An arginine on a helix of our target meets several side chains of the starting binder at once, and we begin there. The target is a stress-response A/B barrel domain-containing protein from Rhodospirillales, possibly just one domain of it, and the binder is a nanobody.

Here is the target: MAKINHVVLFGWTAEATEHQKQACAEALAGLKAIIPGLLAYSGGDQNSPEAPGQGIDFGFVMTFTDAAARDAYLPHPDHQRVIREFIAPILRQVQVFDYALTD

And here is the starting nanobody, numbered sequentially along its chain: EVQLVESGGGLVQPGGSLRLSCTASGMTGGFYDMGWYRQAPGNQRELAATIYNDGVTDYADSVKGRFTISRDKNTVYLQMNSLKPEDTAVYYCHLRVIYLGRPVKEYWGQGTQVTVSS

Every structure and effect you will meet is computed, by comparing predicted interfaces, and none is measured.

That arginine is the target's Arg84, and it faces the nanobody's CDR2. Gln80 and Ile83 are helical too, Ala88 and Leu91 lie in a loop, and Arg92 through Val96 form a strand, where CDR3 makes backbone hydrogen bonds. Swaps are always in the binder, and each variant is compared with the parent, the best design so far.

We start with p.Tyr52Trp + p.Val104Leu. Tyr52, in CDR2, rests against the target's Arg84, while Val104, in CDR3, touches Leu91 and Arg92 and pairs with the Arg92 backbone. The combination is predicted to be unfavorable for binding, and no reliable pose emerges. Both side chains grow, so crowding is plausible, but we cannot say which is responsible.

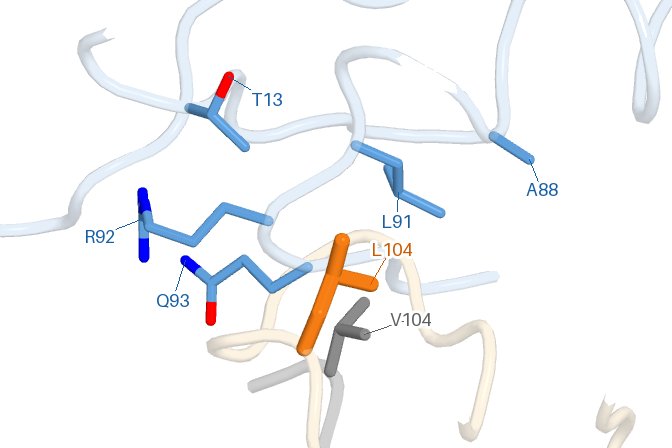
The p.Val104Leu swap, overlaid on the parent's pose near target Ala88, Leu91, Arg92 and Gln93, with the old side chain gray, the new one orange and target residues blue. Here and below, any dashes link polar atoms that lie close in one sampled model; the text goes by what most predictions agree on, which may be fewer bonds.

Next is p.Val56Ile, at another CDR2 residue lying against the target's Arg84. In this variant, predicted recognition of the target is poorer, and the binder's placement becomes uncertain. Isoleucine adds just one carbon, so either space is tight or the starting pose is easily upset.

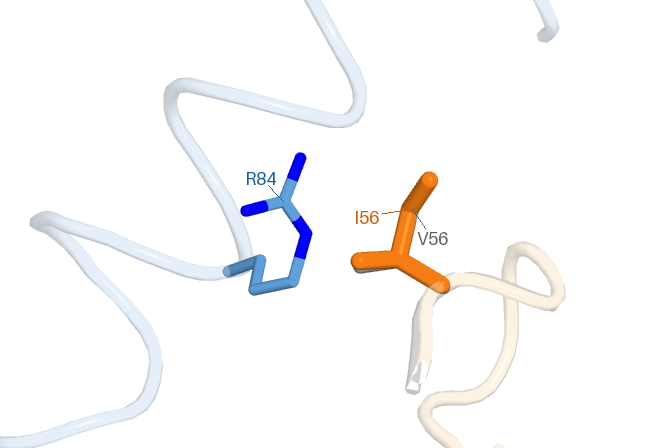
The p.Val56Ile swap beside target Arg84.

With p.Arg96Tyr we move to CDR3, where Arg96 lies against the target's Ala88 and hydrogen-bonds to the backbone of Ala88 and Leu91. Carrying tyrosine, the binder is expected to attach less firmly, and it finds no dependable pose. Arginine can donate to several carbonyls at once, which a single hydroxyl probably cannot replace.

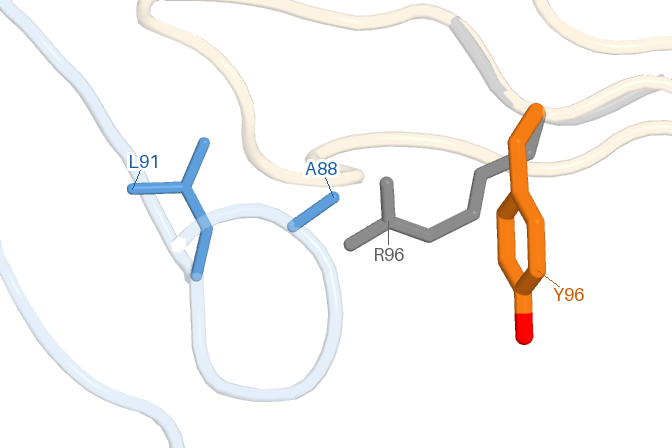
The p.Arg96Tyr swap, overlaid on the parent's pose, with target Ala88 and Leu91.

Then p.Val104Gly removes the side chain that touches the target's Leu91 and Arg92. Taken alone, this variant may well bind less tightly than the parent, the prediction says, and its docking is unresolved. Glycine can still make backbone hydrogen bonds, but it likely gives up both packing and valine's preference for an extended chain.

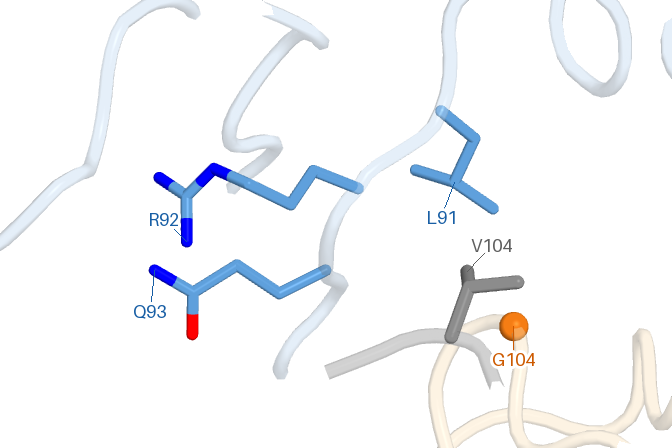
The p.Val104Gly swap near target Leu91, Arg92 and Gln93.

Leu100, in CDR3, only grazes the target's Val94 and Val96. Now, when it comes to p.Leu100Tyr, predicted binding gets worse, with no trustworthy pose. A broad ring with a polar tip may be an awkward partner for two small, greasy valines.

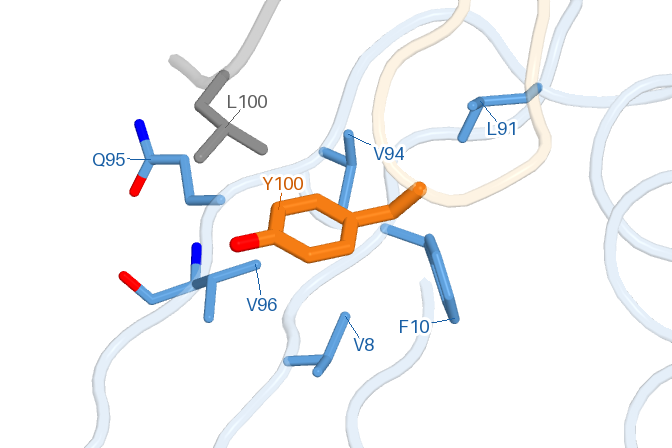
The p.Leu100Tyr swap, overlaid on the parent's pose, among target Val8, Phe10, Leu91, Val94, Gln95 and Val96.

In p.Arg96Leu we return to the arginine that bonds to the target's loop at Ala88 and Leu91. The swap is computed to be unfavorable for binding, and the pose is again uncertain. Leucine offers packing but no side-chain donor, so together with the tyrosine result it suggests that those hydrogen bonds matter.

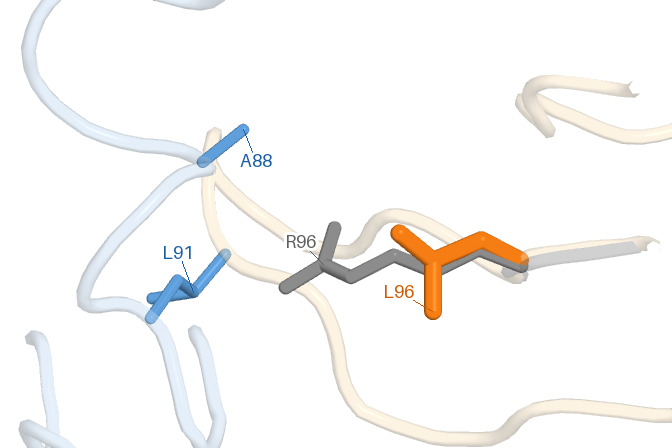
The p.Arg96Leu swap, overlaid on the parent's pose, with target Ala88 and Leu91.

Over in CDR1, p.Phe31Tyr adds a hydroxyl to a ring that brushes the target's Gln80 and Ile83. Modelled recognition of the target is poorer, and no convincing complex forms. The hydroxyl might be costly to bury, though such faint contacts explain little.

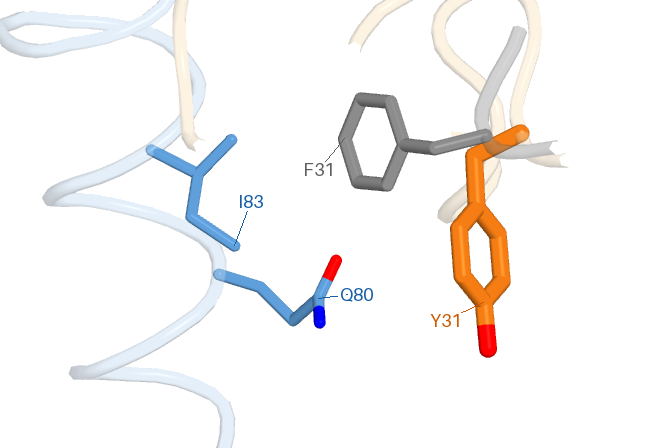
The p.Phe31Tyr swap, overlaid on the parent's pose, near target Gln80 and Ile83.

Now p.Asp54Pro, in CDR2, where the aspartate leans on the target's Gln80 and forms a salt bridge with Arg84. Carrying proline, the binder is predicted to attach less firmly, with no settled position. Losing the charge is a likely cause, and proline may also distort the loop.

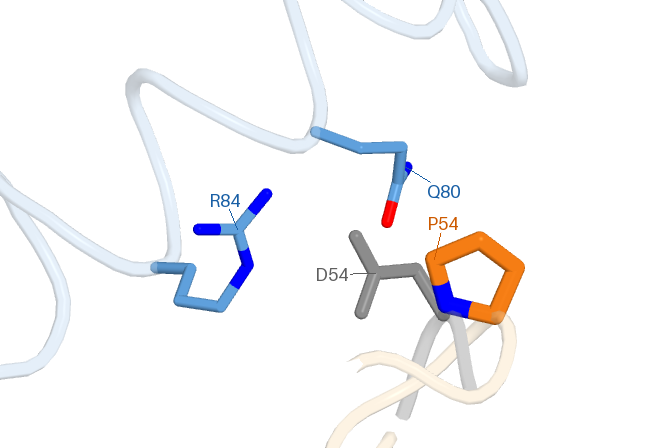
The p.Asp54Pro swap, overlaid on the parent's pose, with target Gln80 and Arg84.

The pair p.Leu100Lys + p.Arg102Glu alters two light CDR3 contacts, Leu100 with the target's Val94 and Val96, and Arg102 with Arg92 and Gln93. This variant may well bind less tightly than the parent, going by a prediction that cannot place it reliably. Lysine seems ill suited to the valines, but the two swaps are not separated here.

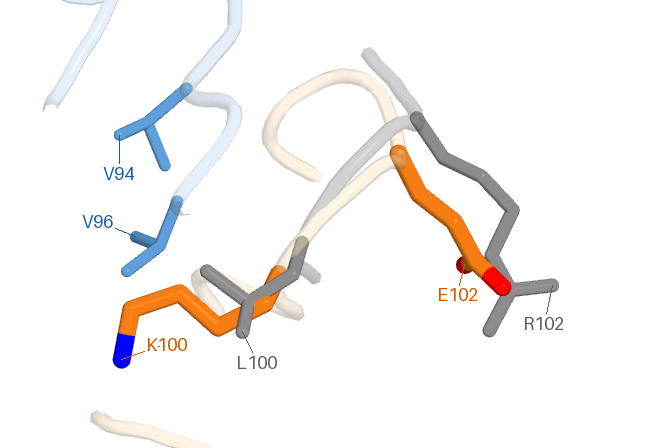
The p.Leu100Lys + p.Arg102Glu swaps, with target Val94 and Val96.

Consider p.Thr28Ser + p.Asn53Ser. Thr28, in CDR1, has no lasting target contact, and Asn53, in CDR2, just skims the target's Gln80. When it comes to this pair, computed binding gets worse and the pose is doubtful. The contacts do not tell us why.

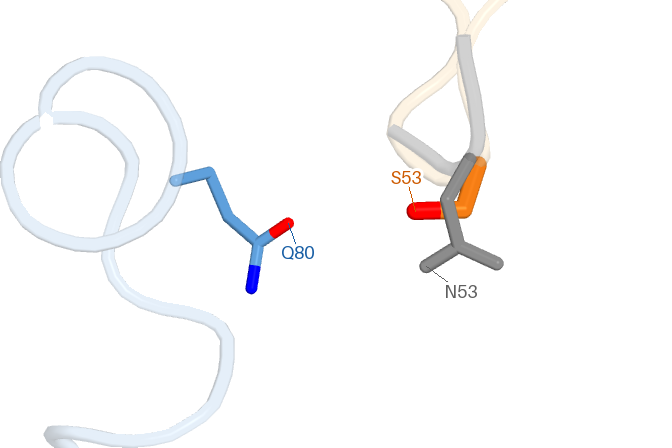
The p.Asn53Ser swap near target Gln80.

Next comes p.Gly30Trp + p.Arg102Glu. Gly30, in CDR1, makes no steady contact, and Arg102 lightly touches the target's Arg92 and Gln93. The pair is predicted to be favorable for binding, and this variant becomes the parent. Yet Trp30 has no steady contact either, and Glu102 only grazes the same two residues. An acid may suit the neighborhood of Arg92, or tryptophan may restrict a flexible loop, but neither swap can claim the credit alone.

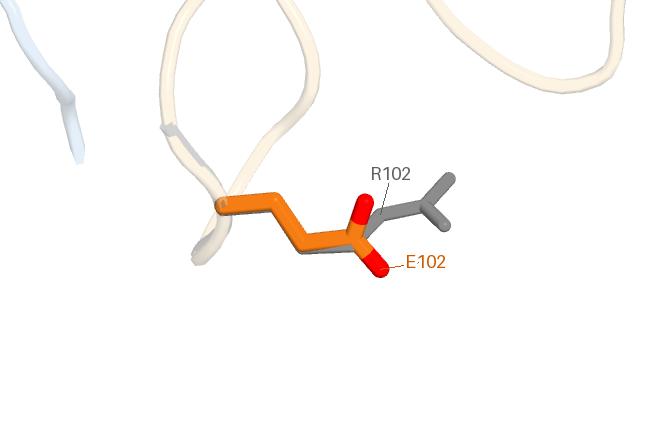
The p.Arg102Glu swap, with no target residue close enough to draw.

On this parent we try p.Asp54Tyr + p.Tyr99Asp. Asp54 contacts the target's Gln80 and pairs with Arg84, while Tyr99, in CDR3, brushes Val94. Predicted recognition of the target is far poorer, and no credible pose remains. The missing salt bridge is a natural suspect, although the new acid at 99 could contribute.

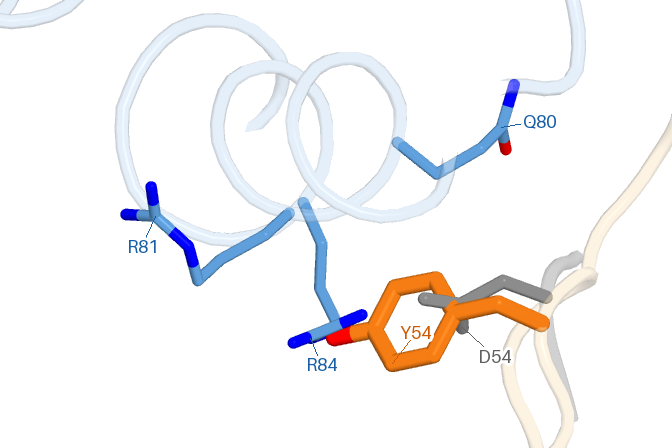
The p.Asp54Tyr swap, overlaid on the parent's pose, with target Gln80, Arg81 and Arg84.

The swap p.Met34Ile changes a CDR1 residue with no regular target contact. Carrying it, the binder is expected to attach more firmly, so we keep it. Ile34 stays off the target too, but Trp30 now packs against the target's Ile83, and Phe31 against Arg84 and Ala88. This position usually points into a nanobody's core, so the stiffer, branched side chain may act by repositioning CDR1.

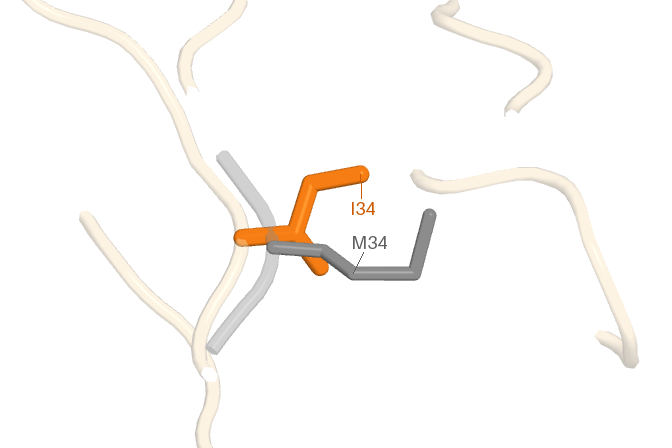
The p.Met34Ile swap, with no target residue within drawing range.

With p.Tyr52Phe we take the hydroxyl off the CDR2 ring that lies against the target's Arg84. Taken alone, this variant may well bind less tightly than the parent, by the prediction. Phe52 still packs on Arg84, so the contacts leave the loss unexplained. Perhaps tyrosine's polar ring is the better companion for a charged side chain.

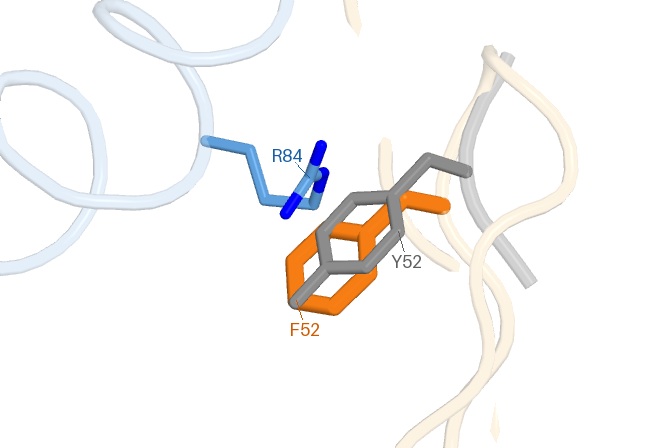
The p.Tyr52Phe swap beside target Arg84.

In the present parent, Leu100 packs properly against the target's Val94 and Val96. When it comes to p.Leu100Phe, modelled binding gets worse, even though the ring reaches both valines. Tyrosine also lost ground here, so the shape of an aromatic ring may simply fit less well than leucine's branched tip.

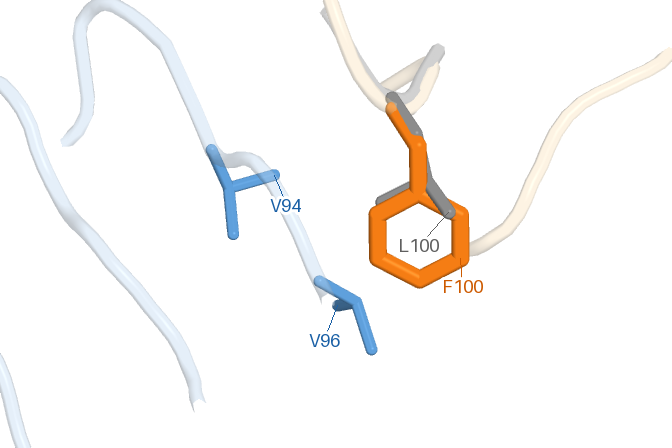
The p.Leu100Phe swap against target Val94 and Val96.

Then p.Asp54His replaces the acid that forms the salt bridge to the target's Arg84, this time with a mostly neutral ring. It is predicted to be strongly unfavorable for binding, and the binder loses its defined pose. Proline, tyrosine and histidine all lack the negative charge, which points to the salt bridge as an anchor.

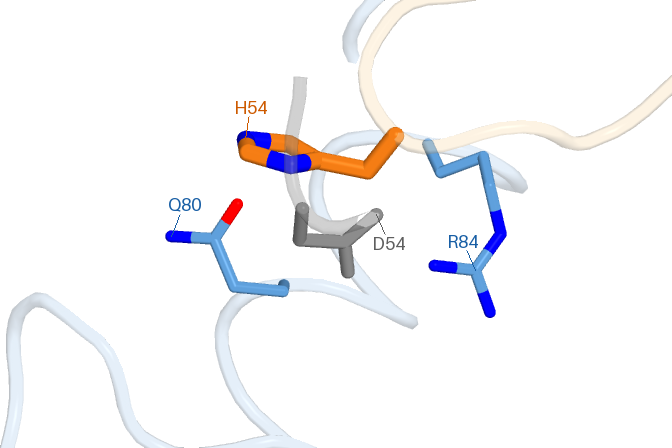
The p.Asp54His swap near target Gln80 and Arg84.

In p.Val56Ala + p.Gly101Pro, we shorten the valine lying on the target's Arg84 and replace the CDR3 glycine whose backbone bonds to Val94. Computed recognition of the target is far poorer, with no believable pose. Proline has no backbone NH and bends the chain, which could break the strand pairing, but lost packing at 56 may share the blame.

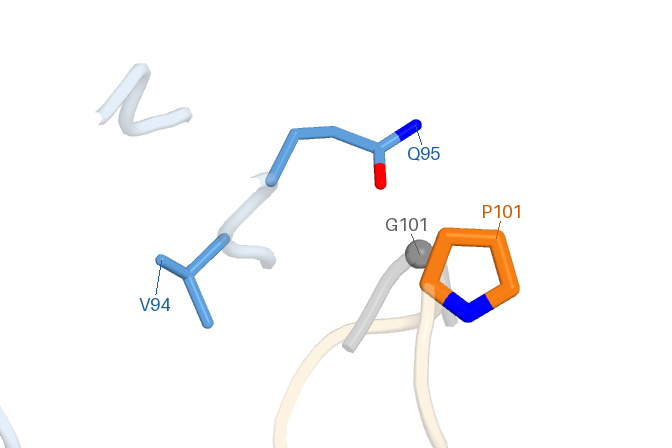
The p.Gly101Pro swap, overlaid on the parent's pose, with target Val94 and Gln95.

Now p.Asn53Ser appears by itself, at the CDR2 residue that skims the target's Gln80. Carrying serine, the binder is predicted to attach more firmly, and this becomes the parent. Ser53 makes no steady contact, and Phe31 stops packing on the target's Ala88, so the contacts do not account for the gain. The earlier loss with this swap may reflect its partner, p.Thr28Ser, or the different parent.

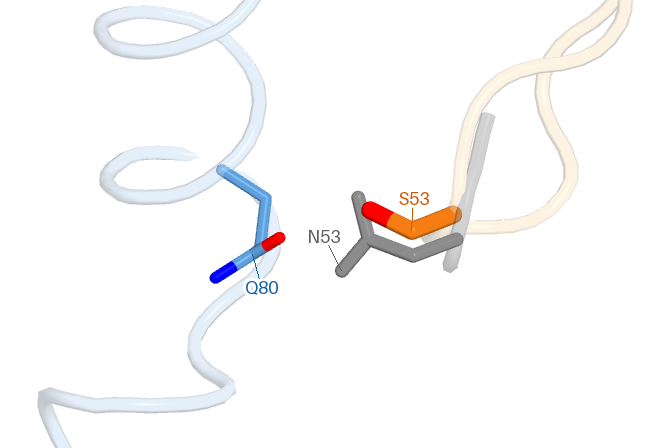
The p.Asn53Ser swap and target Gln80.

The swap p.Tyr99Arg puts a positive charge on a CDR3 residue that brushes the target's Val94. Taken alone, this variant is modelled as one that may well bind more tightly than the parent, and we carry it forward. Arg99 touches Val94 just as lightly, so any benefit presumably comes through charge or loop shape.

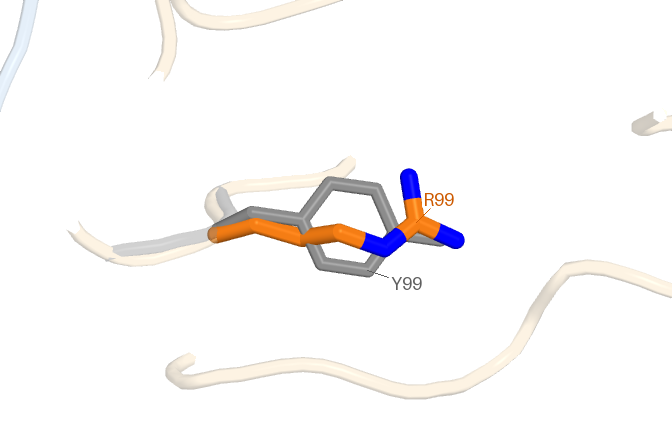
The p.Tyr99Arg swap, with no target residue near enough to show.

That gives us the best design overall, p.Gly30Trp + p.Met34Ile + p.Asn53Ser + p.Tyr99Arg + p.Arg102Glu. It is predicted to bind far better than the start, through a confidently modelled interface.

Its sequence is: EVQLVESGGGLVQPGGSLRLSCTASGMTGWFYDIGWYRQAPGNQRELAATIYSDGVTDYADSVKGRFTISRDKNTVYLQMNSLKPEDTAVYYCHLRVIRLGEPVKEYWGQGTQVTVSS

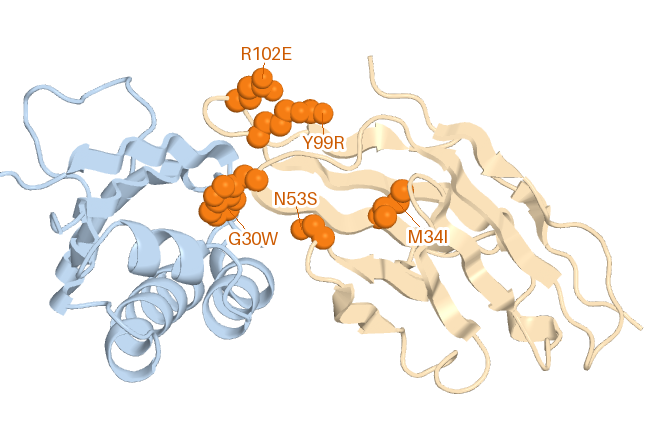
The final complex, with the target pale blue, the binder pale orange and the side chains changed from the start as orange spheres.

So what does this target want? On the helical side, the predictions favor surrounding its Arg84 with an acid at binder position 54, tyrosine at 52 and a compact valine at 56. In CDR1, Phe31 covers the target's Ile83 and Arg84, and Trp30 ends up against Ile83 and Val94. At the target's loop, they favor the binder's Arg96 donating to the backbone of Ala88, with Ile98 against Ala88 and Leu91.

Along the strand, they favor backbone pairing backed by aliphatic side chains. The binder's Gly101 bonds to the target's Val94 and Gln95, Val104 pairs with Arg92 and touches Leu91, and Leu100 sits on Val94 and Val96.

They argue against removing the charge at 54 or 96, putting rings at 100, stripping the side chain from 104, and probably proline at 101. Even small changes at 31, 52 and 56 are disfavored. Every swap we keep is at a position that had little or no target contact, so the predictions favor preserving the anchors and refining the residues around them.